The target was a response regulator transcription factor from Burkholderiales: MNVLIVDDNQAAADLLRELLALQDHAAHCSYTAQQAIDAAAETAFDAALVDLVLPDLPGAELARRMRDQAGNKPLLLIAISGYGADEPGGTTAPGLFDHHLQKPIDFEDLDRILAPPAAR

The starting binder was a nanobody of 118 residues: QWQLVESGGGLVQAGGSLRLSCTASGFTDRILIMGWYRQTAGNEREWVAFISRGGIADYADSVKGRFTISRDNAKNTVYLQMNSLKPEDTAVYYCAAITLGPPLRRHWGQGTPVTVSS

Backbone model:
């Protein structure tokens, strides 16, 4: 898959990028919502992992813009919430995110989410 | 047969330091990430730190700035330098290794106890 990672924690994003690359995914890191918007304008992504709390734009608003930009093209959106999050994942926008994960991300769960549909 | 062997735990006064180590051996699958979790009685294991094969490290907020994870790939060993220890850091510390799949698998060591007295 071509995967966009959007997380302002650069070490967490870079660690995920390294993991996904070793599993034959093409992973790209964006550390702000604006970087993610710019990246999505240049590259069609199959999936995006979006931290709900970003420094410049709420992650849910970023995800909404990415849905709008994708139109009818398939896009797997995964919400990432931090510990102590006050907002439940997918609270006001049913169907915006396909999956929700809490930090620290369980890599086994992520591997299953990104697995080809034929495995299921 | 694979092993994860932890060492370096013990009793230390608050404000003190400990260095944990974990050596991996006998793995047939490639190890992608090594790290540490900790567990207090009656609670779930809590993530502490991970380090990738390339040396990229991440930490739980509760330990950032106090703990440092490092890795010696030639020895398949991971270290956790724990400074400015608090009584809240008292736990059994477990080494973890995540191997390349399919599927990805997480492997646990036996744990090494750390007690921080006030």
């Amino acid at each position: 898959m071509n995967v966009l990672i959007v997380d302002d924690n650069q070490a967490a994003a870079d660690l995920l990028r390294e993991l996904l690359a070793l599993q034959d995914h093409a992973a790209h890191c964006s550390y702000t919502a604006q970087q993610a918007i710019d990246a999505a304008a240049e590259t069609a992504f199959d999936a995006a992992l979006v931290d709900l709390v970003l420094p410049d734009l709420p992650g849910a608003e970023l995800a909404r813009r990415m849905r709008d930009q994708a139109g009818n093209k398939p896009l797997l959106l995964i919400a990432i919430s931090g510990y102590g999050a006050d907002e439940p994942g997918g609270t006001t926008a049913p169907g915006l995110f396909d999956h929700h994960l809490q930090k620290p991300i369980d890599f086994e769960d992520l591997d299953r989410i990104l697995a080809p549909p034929a495995a299921r | 047969q694979w092993q994860l062997v932890e060492s370096g735990g013990g009793l230390v006064q608050a404000g003190g330091s400990l260095r944990l180590s974990c050596t991996a051996s006998g793995f047939t699958d490639r190890i992608l990430i090594m790290g540490w979790y900790r567990q207090t009685a009656g609670n779930e294991r809590e993530w502490v730190a991970f380090i990738s094969r390339g040396g990229i490290a991440d930490y739980a907020d509760s330990v950032k700035g106090r703990f440092t994870i490092s890795r010696d790939n030639a020895k398949n060993t991971v270290y956790l330098q724990m400074n400015s220890l608090k009584p809240e850091d008292t736990a059994v510390y477990y080494c973890a290794a995540i191997t390349l799949g399919p599927p990805l698998r997480r492997h646990w060591g036996q744990g090494t106890p750390v007690t921080v007295s006030s």

The site combined a helical stretch of the target, bearing Leu15, Glu18, Leu19 and Leu22, with the region around its Phe107, which is flanked by acidic side chains. The nanobody met this surface with all three CDR loops and the framework residue Trp47. Numbering is sequential along each chain and follows no antibody scheme. All structures were predicted, and all effects on binding were computed from them rather than measured.

## Round 1: I56F

The binder's Ile56, in CDR2, lay against Ala11, Asp14 and Leu15 of the target and was changed to phenylalanine. I56F was predicted to weaken affinity greatly, and the starting design remained the incumbent. The variant could not be placed reliably on the target, perhaps because the ring was too bulky for this helical face.

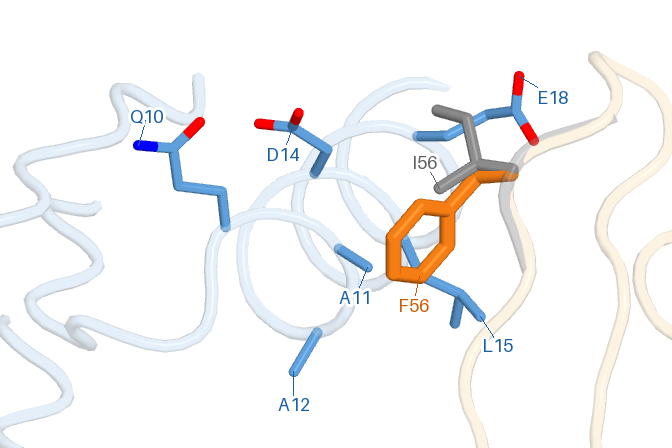
I56F laid onto the earlier pose, with the old side chain gray, the new one orange and target residues, including Ala11, Asp14 and Leu15, blue. Dashes in these pictures mark polar contacts in a single prediction; only those that persist from model to model count as bonds in the text.

## Round 2: S52T

Threonine replaced Ser52 of CDR2, which hydrogen-bonded to the target's Glu18. The variant was expected to bind far more weakly than the incumbent and was dropped. No dependable pose emerged. Since threonine keeps the hydroxyl, its extra methyl group may have lacked room.

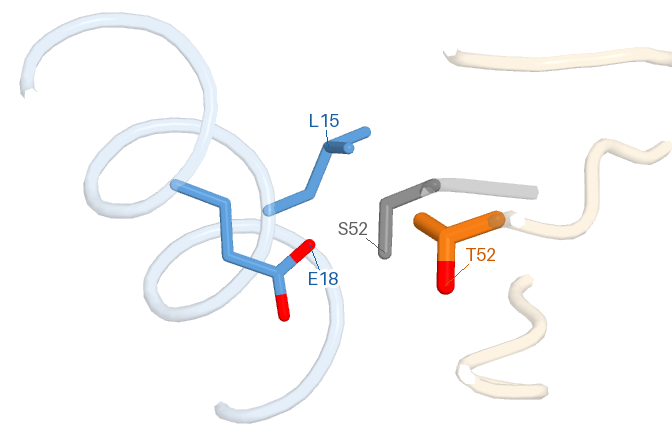
S52T beside target residues Leu15 and Glu18.

## Round 3: I56L

The binder's Ile56, resting on target Ala11, Asp14 and Leu15, was exchanged for its isomer leucine. The computed outcome was a large destabilization of the complex, so isoleucine stayed. The binding mode was again uncertain. With size and hydrophobicity conserved, the position of the branch probably mattered.

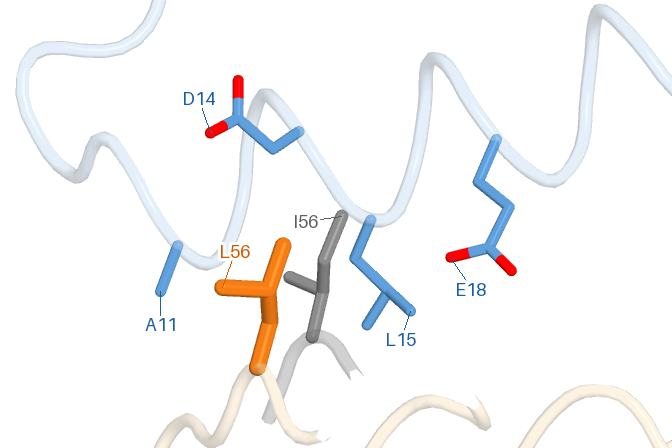
I56L with target residues Ala11, Asp14, Leu15 and Glu18.

## Round 4: I56N

Polar asparagine took the place of Ile56 over the same three target residues. I56N was predicted to lower affinity and was set aside. It too gave no trustworthy pose, although the setback was smaller than with phenylalanine or leucine. Together the three variants suggested a need for isoleucine's particular shape.

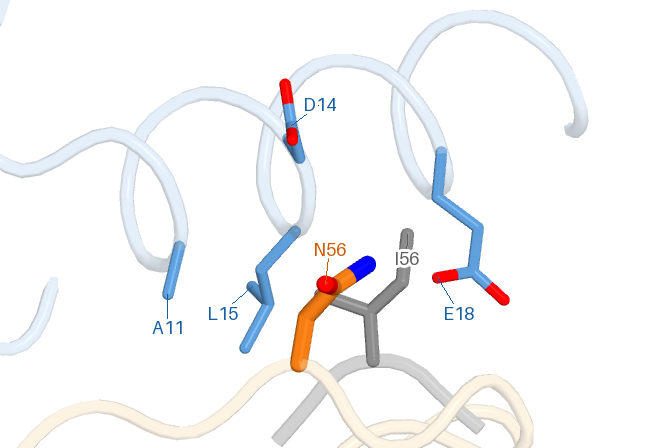
I56N near Ala11, Asp14 and Leu15 of the target.

## Round 5: F50H

Phe50 of CDR2, in contact with the target's Phe107, became histidine. This variant was expected to bind more strongly and became the incumbent. His50 still met Phe107, while binder Ser52 gained contact with target Leu15 and binder Asp58 lost it with target Ala12. The smaller, more polar ring may have let CDR2 settle more favorably.

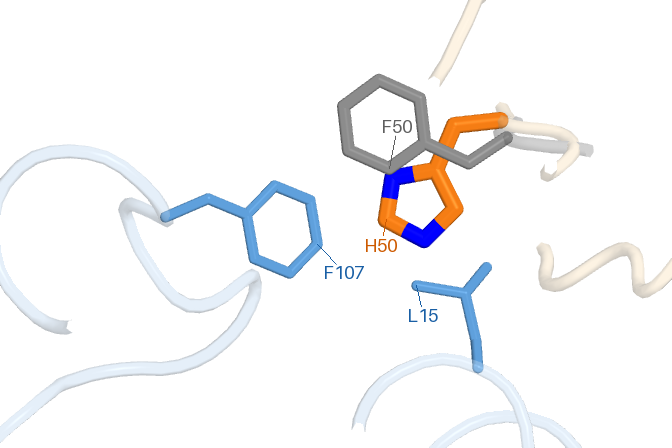
F50H with target residues Leu15 and Phe107.

## Round 6: R106H

In the new incumbent, Arg106 of CDR3 formed a salt bridge with the target's Glu108, and it was changed to histidine. The modelled complex was severely destabilized, and arginine was retained. No reliable arrangement was found. Histidine, shorter and mostly uncharged, was presumably a poor partner for this acidic patch.

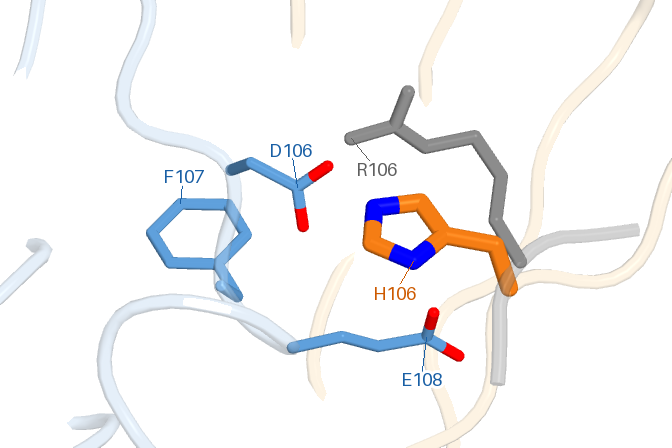
R106H with target residues Asp106, Phe107 and Glu108.

## Round 7: L104K

Lysine replaced Leu104 of CDR3, which nestled among the target's Leu19, Gln23, Phe107 and Asp111. Predicted affinity fell sharply, and the change was rejected. The pose was unresolved, but burying a charge beside Leu19 and Phe107 plausibly cost more than pairing with Asp111 could repay.

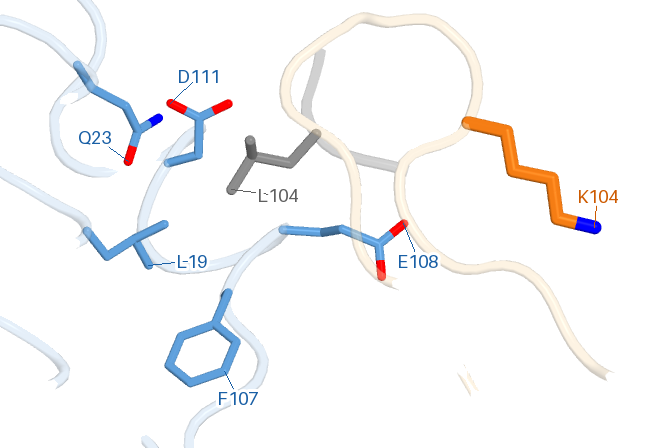
L104K laid onto the earlier pose among target Leu19, Gln23, Phe107 and Asp111.

## Round 8: D58N

Asp58 of CDR2, hydrogen-bonded to the target's Asn9, was converted to its amide, asparagine. Much weaker binding than the incumbent's was expected, so aspartate stayed. The model offered no firm placement. Because the two residues are nearly alike in shape, the loss of charge or of a hydrogen-bond acceptor was the likely cause.

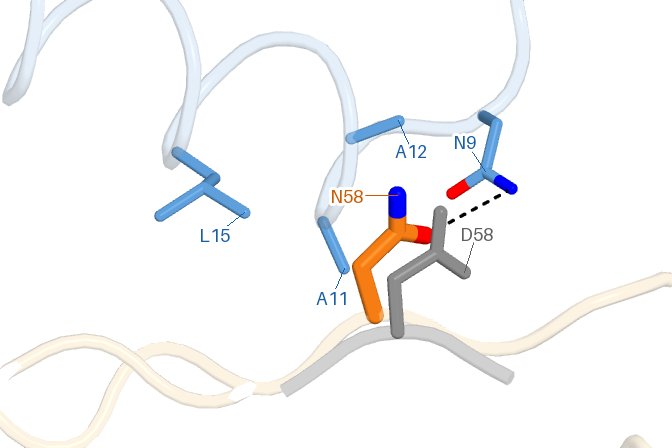
D58N near target residues Asn9, Ala11 and Ala12.

## Round 9: R105K

Arg105 of CDR3, which only grazed the target's Glu108, became lysine. The computed stability of the complex was essentially unchanged, and the incumbent stood. Lysine made the same marginal contact, consistent with a peripheral position where either cation would serve.

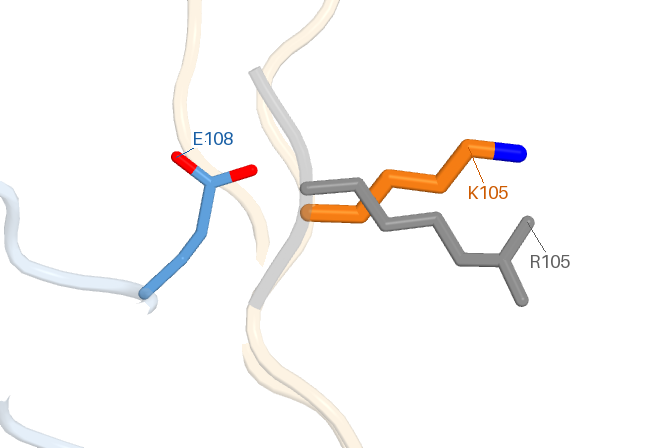
R105K beside the target's Glu108.

## Round 10: I98F

Ile98 of CDR3 leaned on the target's Phe107 and was changed to phenylalanine. I98F was predicted to improve affinity greatly and was carried forward with F50H. Phe98 kept the same partner, probably offering it a broader, aromatic surface. Elsewhere, binder Asp58 regained target Ala12, binder Leu100 reached target Gln23, and binder Leu104 traded Gln23 for Glu108.

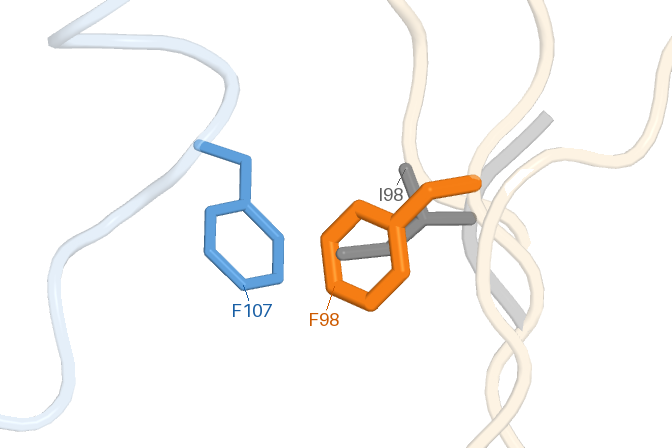
I98F beside the target's Phe107.

## Round 11: H50F

The binder's His50, which now shared target Phe107 with Phe98, was returned to phenylalanine. The variant was expected to bind far more weakly than the incumbent, so histidine was kept. Phe50 still touched Phe107, but a salt bridge between binder Arg106 and target Asp106 disappeared. Histidine was thus preferred with either residue at position 98, although its direct contact did not explain why.

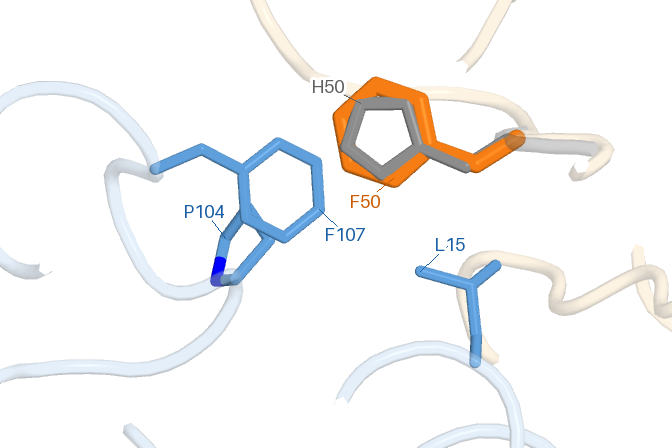
H50F with target residues Leu15, Pro104 and Phe107.

## Round 12: L32G

Leu32 of CDR1, lying against the target's Leu19 and Leu22, was cut back to glycine. The change stabilized the modelled complex and joined the incumbent. Gly32 scarcely reached Leu22, but CDR3 gained contacts: Leu100 met target Leu22, the Gly101 backbone hydrogen-bonded to target Gln23, and Leu104 touched Gln23 again. Removing a side chain from one loop apparently made room for another loop to approach.

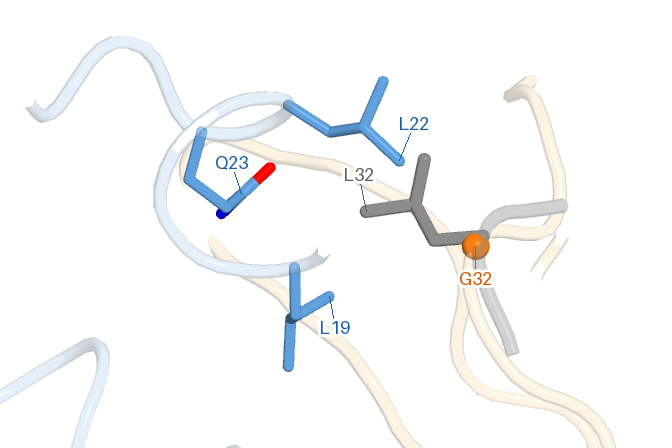
L32G with target residues Leu19, Leu22 and Gln23.

## Round 13: G101M

Methionine replaced Gly101 of CDR3, whose backbone bonded to the target's Gln23. G101M was predicted to weaken affinity and was not kept. Met101 found no lasting partner, and binder Leu104 lost Gln23. A new backbone bond from binder Leu100 to Gln23, and added contact between binder Ser52 and target Glu18, evidently did not compensate. The loop may have needed glycine's conformational freedom.

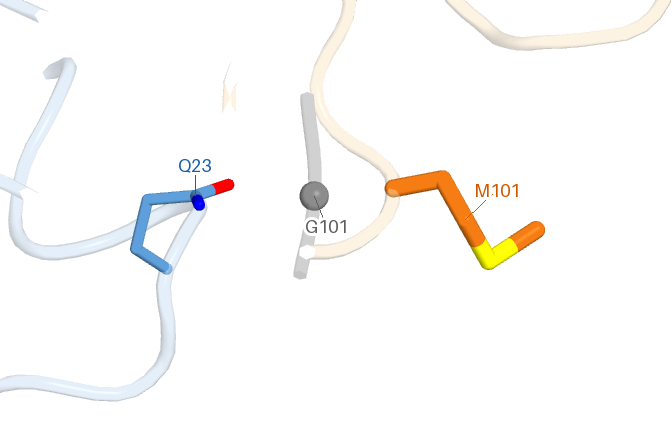
G101M near the target's Gln23.

## Round 14: L104H

The binder's Leu104 now touched target Leu19, Gln23, Phe107, Glu108 and Asp111, with a backbone hydrogen bond to the last, and it was changed to histidine. Far weaker binding was expected, and the incumbent held. His104 kept Leu19, Phe107 and Asp111, hydrogen-bonding to the aspartate, but lost Gln23 and Glu108. The salt bridge to Glu108 passed from binder Arg106 to Arg105. As with lysine, a polar group seemed ill suited to this partly hydrophobic niche.

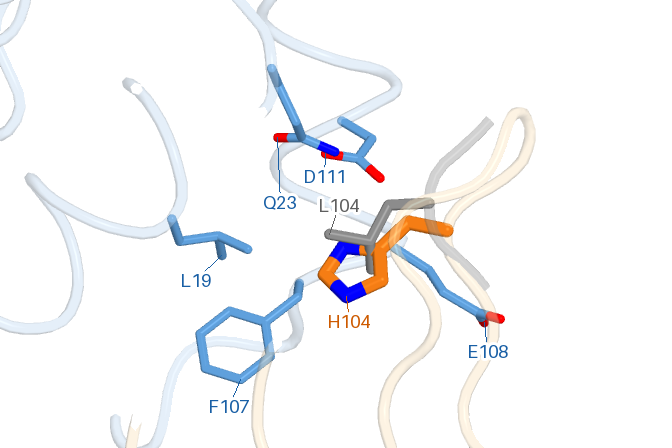
L104H among target Leu19, Gln23, Phe107, Glu108 and Asp111.

## Round 15: G101Q

The binder's Gly101, the backbone partner of target Gln23, was changed to glutamine. The computed outcome was a less stable complex, and glycine stayed. Gln101 made no persistent contact, the backbone bond shifted to binder Leu100, and binder Leu104 again lost Gln23. That polar and nonpolar replacements behaved alike pointed to backbone geometry as the cause.

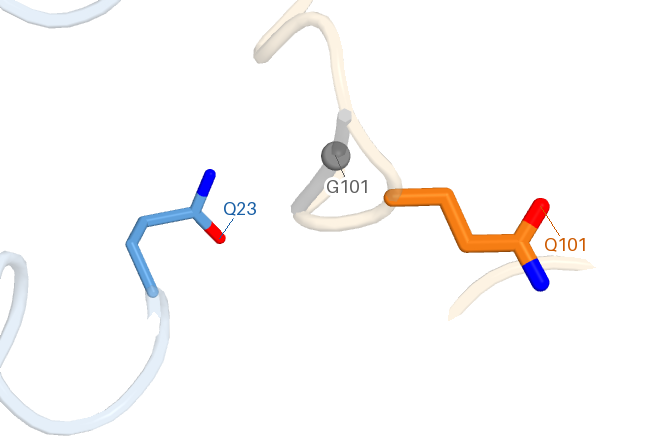
G101Q near the target's Gln23.

## Round 16: R30P

Arg30 of CDR1, which merely brushed the target's Leu22, became proline. Predicted affinity stayed about the same, and the change was not adopted. Pro30 had no consistent contact with the target, suggesting that this position contributed little to recognition.

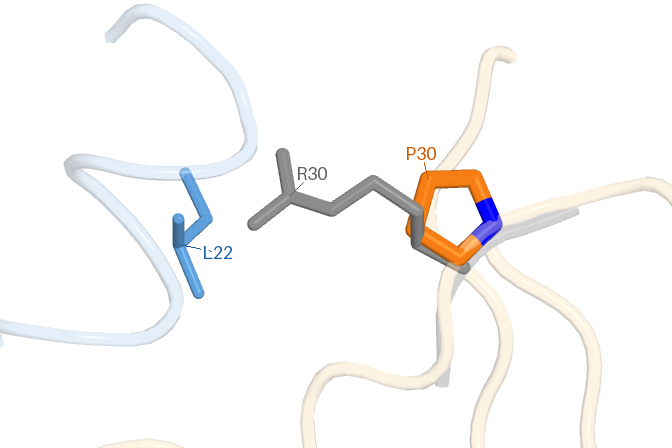
R30P near the target's Leu22.

## Round 17: R106K

Lysine replaced the binder's Arg106, which formed salt bridges with target Asp106 and Glu108. The variant was expected to bind on par with the incumbent, which was retained. Lys106 lost both bridges but still lay against Glu108 and kept a backbone hydrogen bond to it. Given the earlier result with histidine, a long cationic side chain may have mattered more than any specific ion pair.

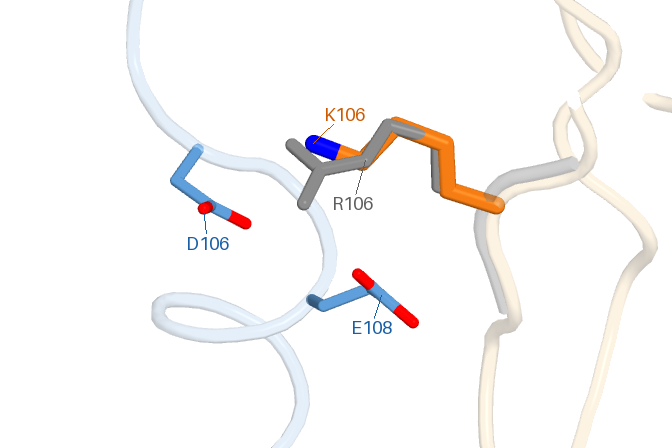
R106K with target residues Asp106 and Glu108.

## Round 18: S52R

The binder's Ser52, touching target Leu15 and hydrogen-bonded to Glu18, was changed to arginine. The modelled complex was strongly destabilized, and serine remained. No credible pose was obtained, despite the possibility of an ion pair with Glu18. As with threonine, lack of space was the likely explanation.

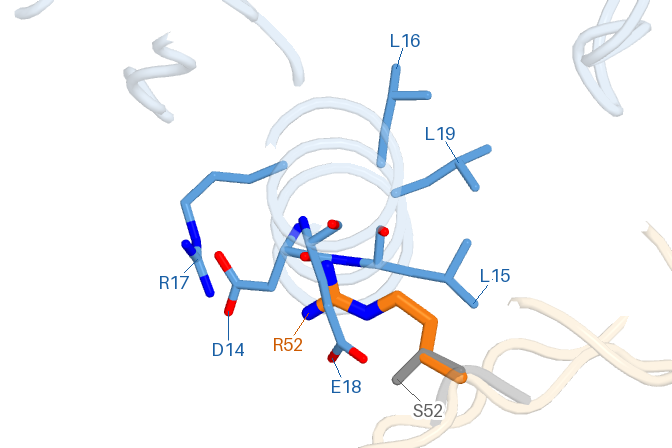
S52R laid onto the earlier pose near target Asp14, Leu15, Glu18 and Leu19.

## The resulting design

The best design carried L32G/F50H/I98F and was predicted to bind far better than the start, with a confidently modelled interface: QWQLVESGGGLVQAGGSLRLSCTASGFTDRIGIMGWYRQTAGNEREWVAHISRGGIADYADSVKGRFTISRDNAKNTVYLQMNSLKPEDTAVYYCAAFTLGPPLRRHWGQGTPVTVSS

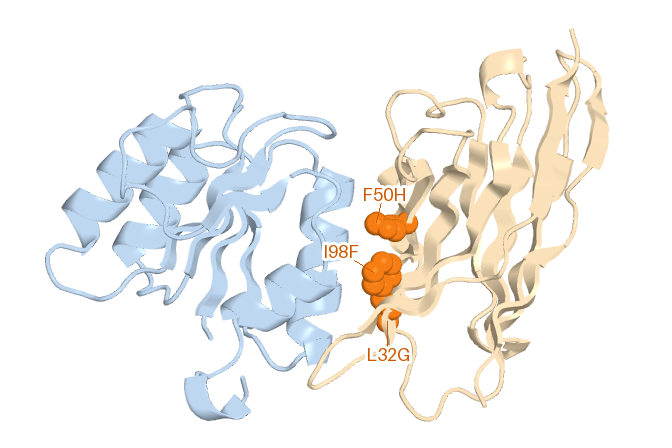
The whole final complex, with the target pale blue, the binder pale orange and the side chains that differ from the start as orange spheres.

The predictions favored a binder that surrounded the target's Phe107 with Ile33, His50, Phe98 and Leu104. Histidine was preferred to phenylalanine at position 50, phenylalanine to isoleucine at 98, and leucine to the polar residues tried at 104. Along the target helix from Ala11 to Glu18, they favored a closely fitted CDR2, with a small hydroxyl side chain at 52, β-branched isoleucine at 56 and a carboxylate at 58. Even conservative changes there were computed to be costly.

Near the target's Leu22 and Gln23, the models preferred glycine at binder positions 32 and 101, probably because it let CDR3 lie close. Opposite the acidic Asp106 and Glu108, either arginine or lysine served at binder position 106, while the peripheral positions 30 and 105 each tolerated the one change tried. By these predictions, the things to avoid were added bulk at 52 or 101, a different shape at 56, polarity at 104, and loss of charge at 58 or 106.